The starting design is a nanobody (VHH) modelled against the CRISPR-associated endoribonuclease Cas2 from Eubacteriales, where it lies across a helix and a neighbouring strand. All structures and binding effects described here are computed predictions, not measurements.

Target sequence: MESASYLLGEAAGRARSRQIFALIIYDIIDNKKRYRLSKLLAGYGDRVQRSAFEARLSQKKYAELLAKLPRFCGEEDSIRVYKIVGEGQIQTWGVNAGVMQEDVILI

Starting nanobody: QLQLVESGGGLVQAGGSLRLSCTASGSTYWEGWFRQGPGKEREFVASITVGNGNTYYVDSVKGRFTISRDNAKNTLYLQMNSLKSEDTAVYYCAAVAEDRNIVELHWGKGTRVTVSS

Modelled complex:
Amino acid sequence: MESASYLLGEAAGRARSRQIFALIIYDIIDNKKRYRLSKLLAGYGDRVQRSAFEARLSQKKYAELLAKLPRFCGEEDSIRVYKIVGEGQIQTWGVNAGVMQEDVILI
Amino acid sequence: QLQLVESGGGLVQAGGSLRLSCTASGSTYWEGWFRQGPGKEREFVASITVGNGNTYYVDSVKGRFTISRDNAKNTLYLQMNSLKSEDTAVYYCAAVAEDRNIVELHWGKGTRVTVSS
């Protein structure tokens, strides 16, 4: 089951929208750096797993994010950004599967 | 795939200056310098966003270090002035590039800077 917001983002992204759909995943050893990174990412998108965010960004915001991420990445750390172009689809299972968190009763 | 080649490291007296260079083999979105001192973890020093030229510096080097690029030569520079013994480290060029819709941080091999008192 997919939410309407996921389909709208993908339908708009290729033909009519200039938005970039990004998946950001990270493995940051230091707790303080990891927390600061998660706070940065929350200004761009939504947490979808403990160390993963999804974001729908203008070209400008995408470039801005890419400029900020490397500062958090030390020698033993890893940050990956997947830029999804074209007709990406999302399948989800478990808690909040197919429902955007803004539409769900959360604390 | 992206290659980063640093140069310009060496021995310099405290208070002196040194300029590091890093040439990239391809296009990048972000370029920066990190350093690793003896017995320490690698730490961020300075960065520049390719395109708009915005720079960022860690507090300990502000006013002493200047990061810049020569876009025609695809070369990143770090001008280090008023060097201190605590600046002794291996300096690594780093860059963010896109390959097949994956954006990753790439590292050079490093260039050693030693600041003698």

Residues are numbered sequentially along each chain, not by an antibody scheme. On the target's helix, Leu66 meets binder Tyr29 and Val103, Ala67 meets Trp30, Pro70 meets Trp30 and Val96, and Arg71 meets Phe44 and Tyr56. In the following target loop, Cys73 touches binder Leu105, and Glu75 forms a salt bridge with binder Arg42. The binder's Asn101 to Glu104 run alongside the target strand from Arg80 to Lys83, and its Glu98 pairs with Lys83.

## Round 1: Y56W

With Y56W on the binder, predicted affinity roughly matches that of the starting design. Tyrosine and tryptophan both rest against target Arg71. Either ring offers arginine a flat face, and the larger one apparently adds nothing. The starting sequence remains the working design.

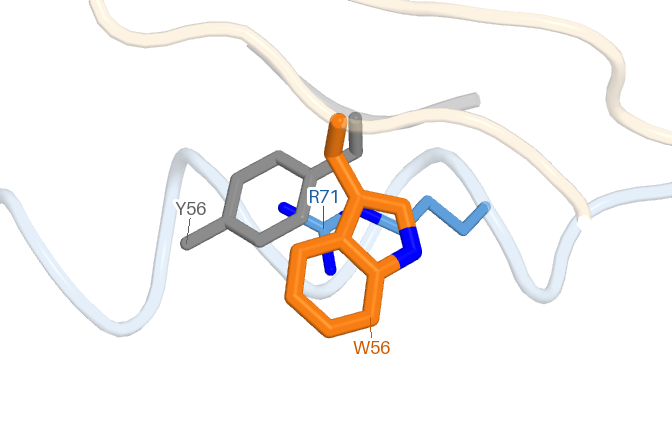
Y56W beside target Arg71, with the old side chain in gray, the new one in orange and the target in blue. These views use one predicted model apiece and draw its polar contacts as dashes; some don't hold up in repeat predictions, and the text doesn't count them.

## Round 2: T49Y

T49Y is predicted to bind more loosely than the working design. Binder Thr49 only grazes target Ala67, and the tyrosine variant cannot be placed with confidence. A bulky ring may not fit so near the helix, though the contacts do not establish this. Thr49 stays.

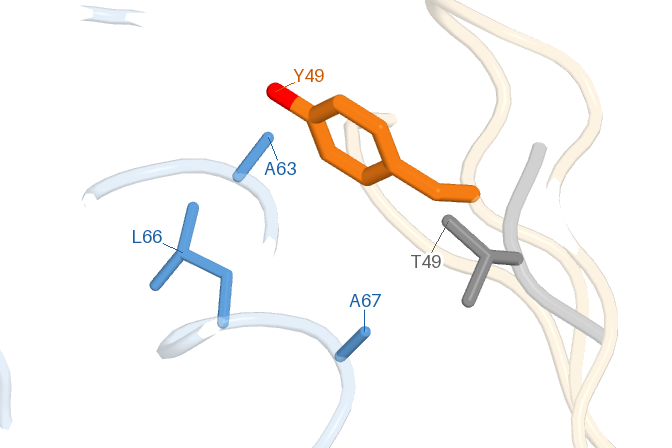
T49Y with target Ala63, Leu66 and Ala67.

## Round 3: N101G

It would seem that N101G lowers predicted affinity. Binder Asn101 lies against target Lys83, and their backbones share a hydrogen bond. Glycine could in principle keep that bond, but the variant has no reliable pose. The lost side chain and a more flexible backbone are plausible costs, and Asn101 is kept.

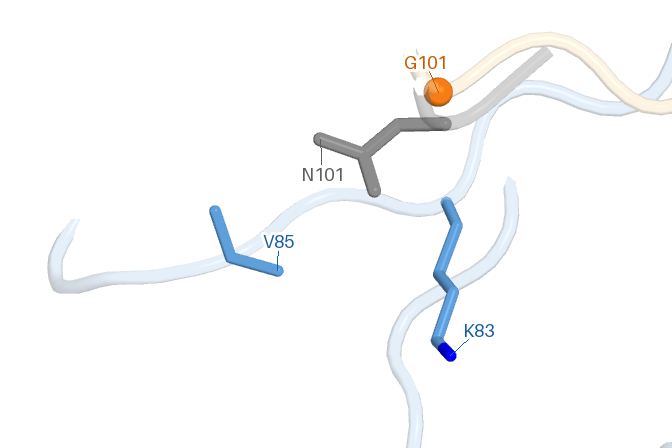
N101G with target Lys83 and Val85.

## Round 4: V103I

Benchmarked against the working design, V103I ranks higher for predicted binding. Binder Val103 touches target Leu66 and makes a backbone hydrogen bond with Val81. Isoleucine preserves both and also presses against target Val81 and Lys83. Its extra carbon probably fills space between helix and strand while retaining the branched shape that suits an extended backbone. V103I enters the working design.

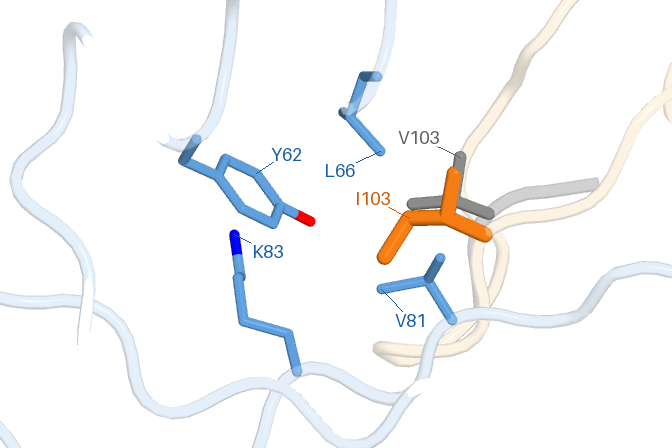
V103I among target Tyr62, Leu66, Val81 and Lys83.

## Round 5: E104W

With E104W on the binder, predicted affinity falls far below that of the working design. Binder Glu104 lies along target Arg80 and forms a salt bridge with it. Tryptophan replaces the negative charge with a bulky ring, and no dependable complex emerges. This round alone cannot separate charge from size. Glu104 stays.

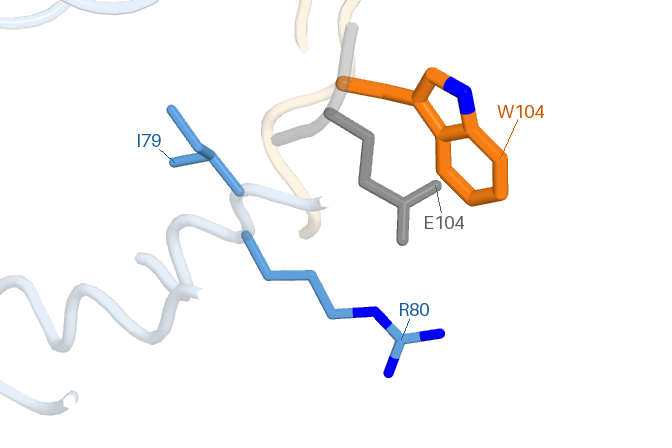
E104W with target Ile79 and Arg80.

## Round 6: W30P

The prediction flags W30P as much looser than the working design. Binder Trp30 covers target Ala67 and Pro70 and hydrogen-bonds to the Ala67 backbone. Proline has neither the broad surface nor a hydrogen-bond donor, and it restricts the backbone, any of which could explain why the variant finds no convincing pose. The mutation is dropped.

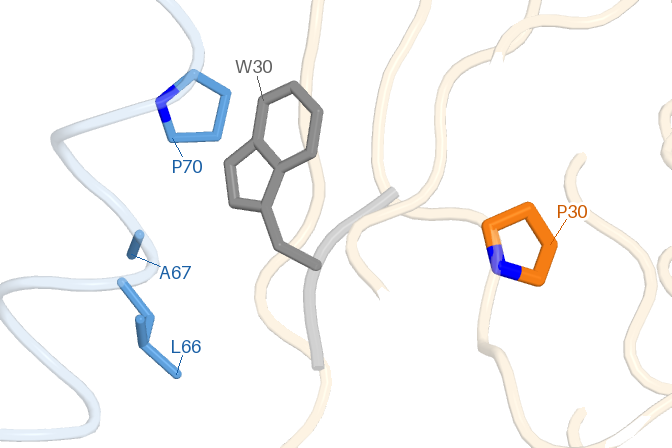
W30P laid onto the earlier design's pose, with target Leu66, Ala67 and Pro70.

## Round 7: W30L

W30L appears to leave computed affinity far lower. Leucine is hydrophobic and easier on the backbone than proline, yet this variant's placement is also uncertain. A medium-sized nonpolar side chain seems unable to replace tryptophan's ring and hydrogen bond on the target helix. Trp30 stays.

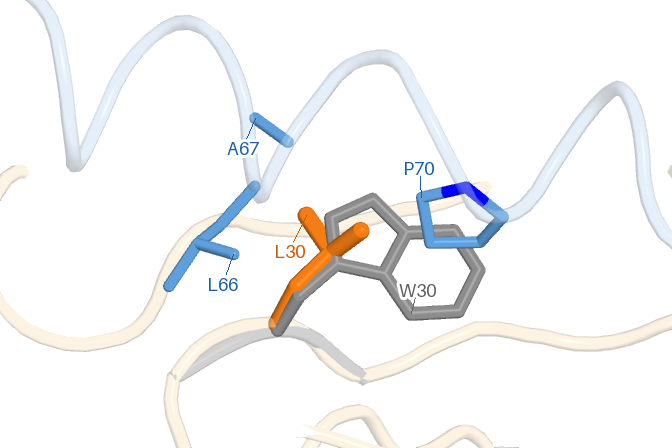
W30L laid onto the earlier design's pose, beside target Leu66, Ala67 and Pro70.

## Round 8: I102D

Set against the working design, I102D ranks far lower for predicted binding. Binder Ile102 nestles against target Arg80 and Tyr82, while the aspartate variant has no trustworthy pose. An acid near arginine might look attractive, but this position probably depends on nonpolar contact with the arginine's stem and the tyrosine ring. Ile102 is retained.

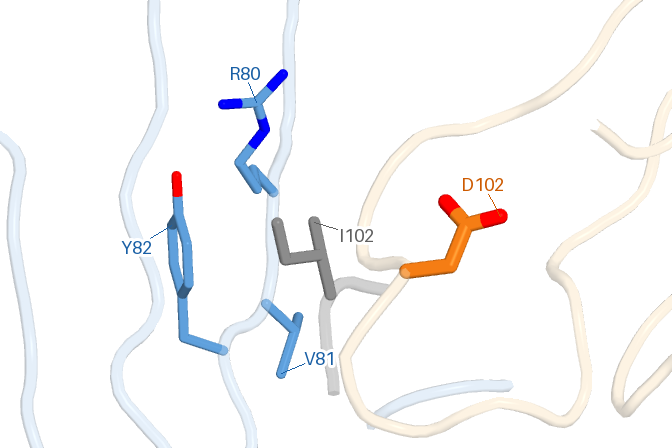
I102D laid onto the earlier design's pose, with target Arg80, Val81 and Tyr82.

## Round 9: W30Y

With W30Y on the binder, predicted affinity drops steeply relative to the working design. Tyrosine is aromatic and can donate a hydrogen bond, but the variant does not settle clearly on the target. Its hydroxyl sits differently from tryptophan's ring NH, so it may miss the target's Ala67 backbone while covering less of Pro70. The mutation is set aside.

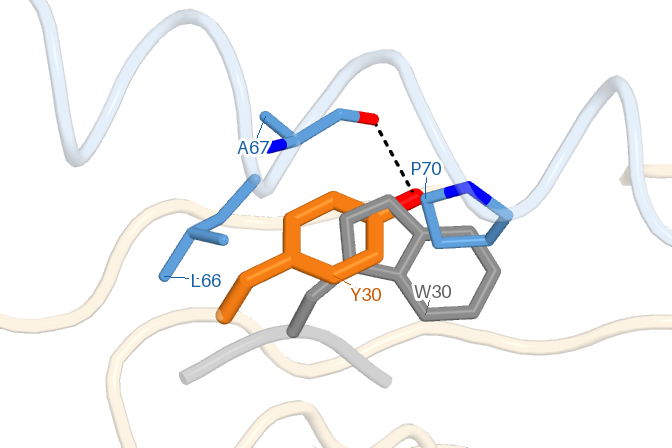
W30Y with target Leu66, Ala67 and Pro70.

## Round 10: W30F

W30F is flagged as much looser in modelled binding than the working design. Phenylalanine offers a smaller ring with no donor for the target's Ala67 backbone, and the pose is again unresolved. Taken with proline, leucine and tyrosine, this suggests that the site favors tryptophan's particular combination of size and hydrogen-bond geometry. Trp30 remains.

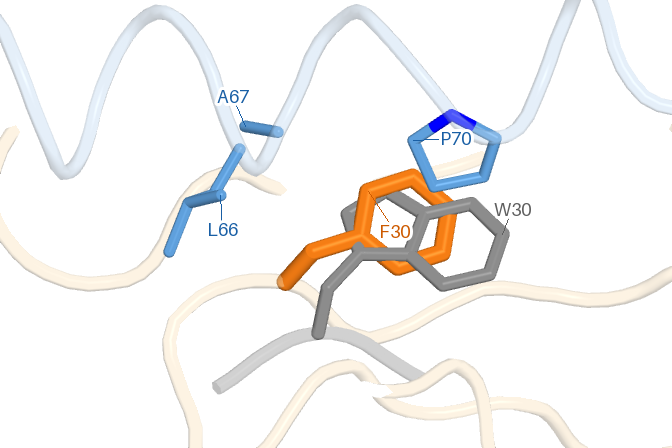
W30F with target Leu66, Ala67 and Pro70.

## Round 11: E104Q

It would seem that E104Q leaves predicted affinity far lower. Glutamine has nearly the shape of glutamate but cannot form the salt bridge with target Arg80, and the variant lacks a credible pose. Since both this mild replacement and tryptophan fare so poorly, lost charge is the likely common cause. Glu104 is kept.

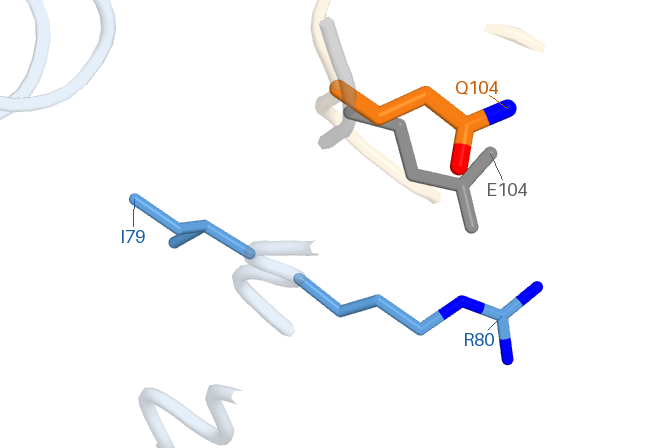
E104Q with target Ile79 and Arg80.

## Round 12: L105Y

Compared with the working design, L105Y ranks far lower for computed binding. Binder Leu105 tucks against target Pro70 and Cys73, where the helix gives way to a loop. The variant cannot be positioned reliably, perhaps because tyrosine is too long, rigid or polar for this corner. Leu105 stays.

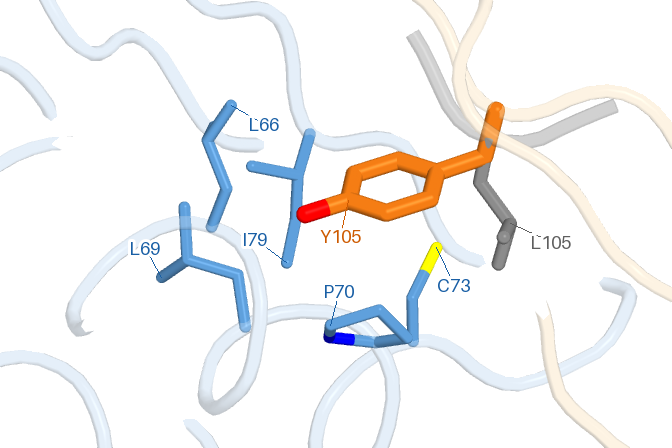
L105Y among target Leu66, Leu69, Pro70, Cys73 and Ile79.

## Round 13: I103K

With I103K on the binder, expected affinity decreases sharply from that of the working design. Binder Ile103 fits against target Leu66, Val81 and Lys83. Lysine would bring a positive charge into largely nonpolar surroundings and close to another lysine, which may be why no firm pose results. Ile103 is retained.

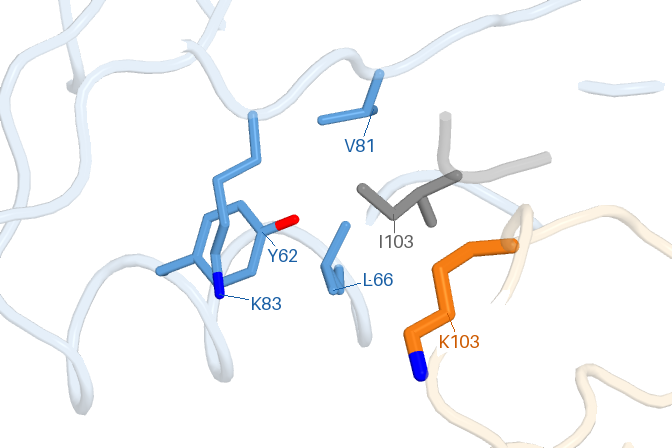
I103K among target Tyr62, Leu66, Val81 and Lys83.

## Round 14: Y29L

The prediction flags Y29L as much tighter than the working design. Binder Tyr29 rests on target Leu66, whereas leucine only brushes it, so the contacts do not explain the gain. The smaller side chain might relieve crowding or help neighbouring Trp30 settle, but that is conjecture. Y29L joins V103I in the working design.

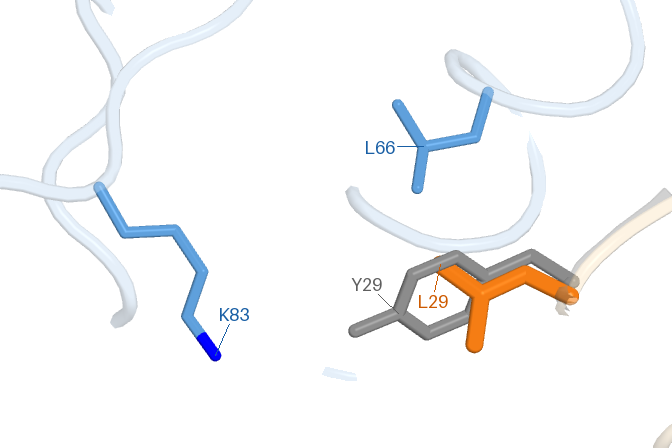
Y29L with target Leu66 and Lys83.

## Round 15: L105Y

Tried now alongside Leu29, L105Y again appears to leave predicted affinity far lower. Binder Leu105 still contacts target Pro70 and Cys73, and the tyrosine variant still has no well-defined placement. The same result with either residue at position 29 points to a local mismatch. Leu105 remains.

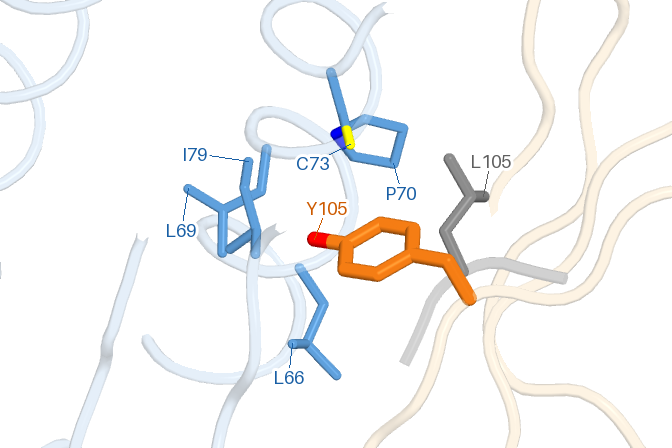
L105Y with target Leu66, Leu69, Pro70, Cys73 and Ile79.

## Round 16: I102V

Benchmarked against the working design, I102V ranks lower for predicted binding. Valine touches target Arg80 and Tyr82 just as isoleucine does, but with one carbon fewer it presumably covers them less fully. The penalty is milder than with aspartate, consistent with a position that rewards nonpolar surface. Ile102 stays.

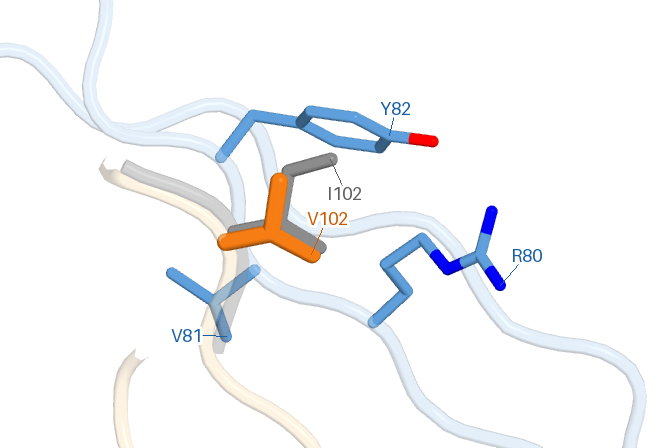
I102V with target Arg80, Val81 and Tyr82.

## Round 17: Y56H

With Y56H on the binder, computed affinity is about level with the working design. Histidine only skims target Arg71, against which tyrosine lay closely, while binder Phe34 gains contact with that arginine and may compensate. Together with the tryptophan result, this suggests that position 56 tolerates different rings. Tyr56 is kept.

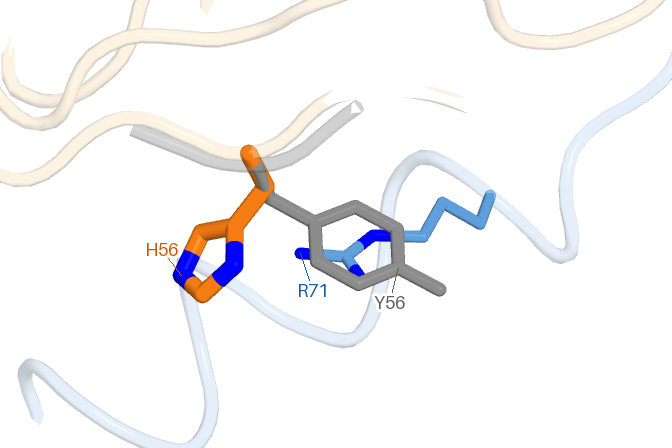
Y56H beside target Arg71.

## Round 18: V96L

V96L is predicted to bind more tightly than the working design. By this stage binder Val96 scarcely reaches target Pro70, whereas the longer leucine sits against both Pro70 and Leu66. Elsewhere, binder Glu41 gains a salt bridge with target Lys33, while binder Glu98 loses its packing against Lys83 and Ile103 its contact with Leu66. Better coverage of the helix is a plausible reason for the gain, though the new salt bridge may contribute. V96L is carried forward.

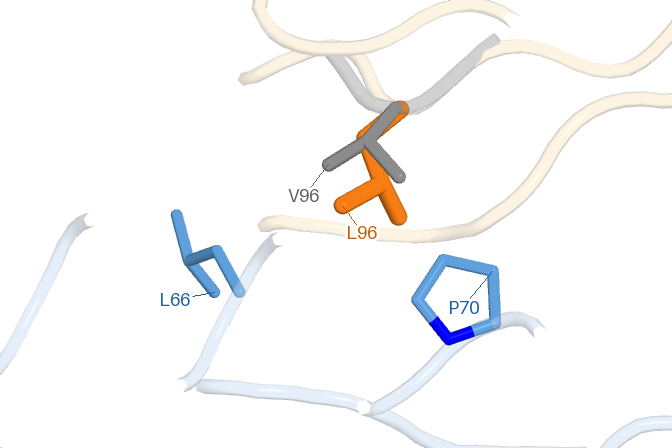
V96L with target Leu66 and Pro70.

## Round 19: I103N

It would seem that I103N leaves modelled affinity far lower. Binder Ile103 lies against target Val81 and Lys83 and holds the backbone hydrogen bond to Val81. Asparagine is similar in size but polar, and the variant's pose is uncertain. As with lysine, the likely problem is the loss of a hydrophobic side chain suited to strand pairing. Ile103 stays.

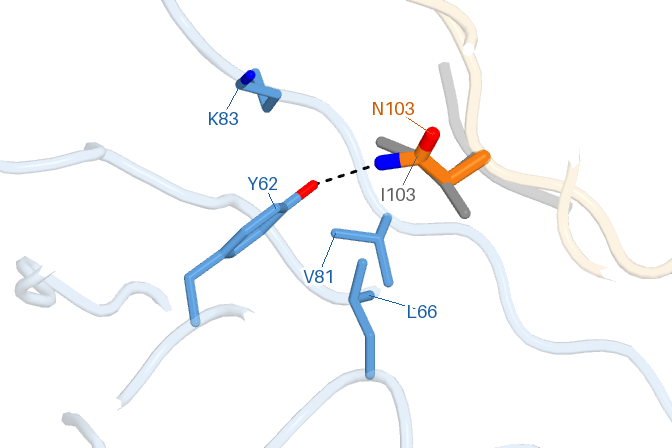
I103N among target Tyr62, Leu66, Val81 and Lys83.

## The resulting design

The best design overall carries Y29L, V96L and V103I. It ranks far above the start for predicted binding, and its interface is modelled with confidence.

Final nanobody: QLQLVESGGGLVQAGGSLRLSCTASGSTLWEGWFRQGPGKEREFVASITVGNGNTYYVDSVKGRFTISRDNAKNTLYLQMNSLKSEDTAVYYCAALAEDRNIIELHWGKGTRVTVSS

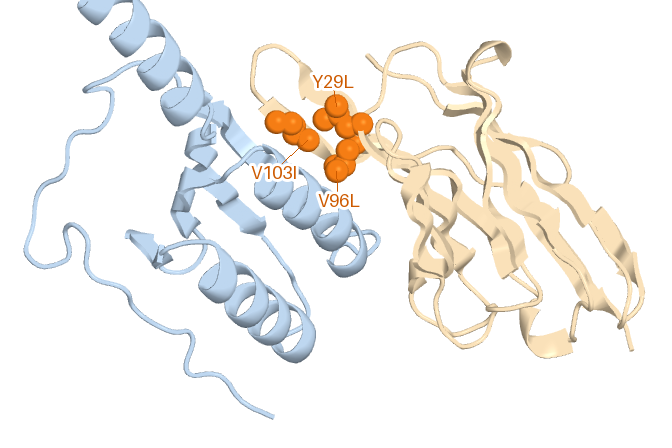
The whole final complex, with the target in pale blue, the binder in pale orange and the side chains that differ from the start as orange spheres.

On the target's helix, the predictions favor tryptophan at binder position 30, covering Ala67 and Pro70 and hydrogen-bonding to the backbone. They prefer leucine to valine at 96, where it reaches target Leu66 and Pro70, and leucine to tyrosine at 105, beside Pro70 and Cys73. Leucine is also strongly preferred to tyrosine at 29, for reasons the contacts leave open.

Along the target's strand, they favor backbone pairing from binder Asn101 and Ile103 to Lys83 and Val81, isoleucine over valine at both 102 and 103, and a negatively charged glutamate at 104 facing Arg80. Binder Glu41, Arg42 and Glu98 form modelled salt bridges with target Lys33, Glu75 and Lys83, respectively, although no round tests them directly and Glu41 also lies near the like-charged target Asp30. Binder position 56, beside target Arg71, accepts tyrosine, tryptophan or histidine about equally.

The changes to avoid, by these predictions, are replacing Trp30 even with another aromatic, putting polar or charged side chains at 102 or 103, neutralizing Glu104, placing glycine at 101, and introducing tyrosine at 49 or 105.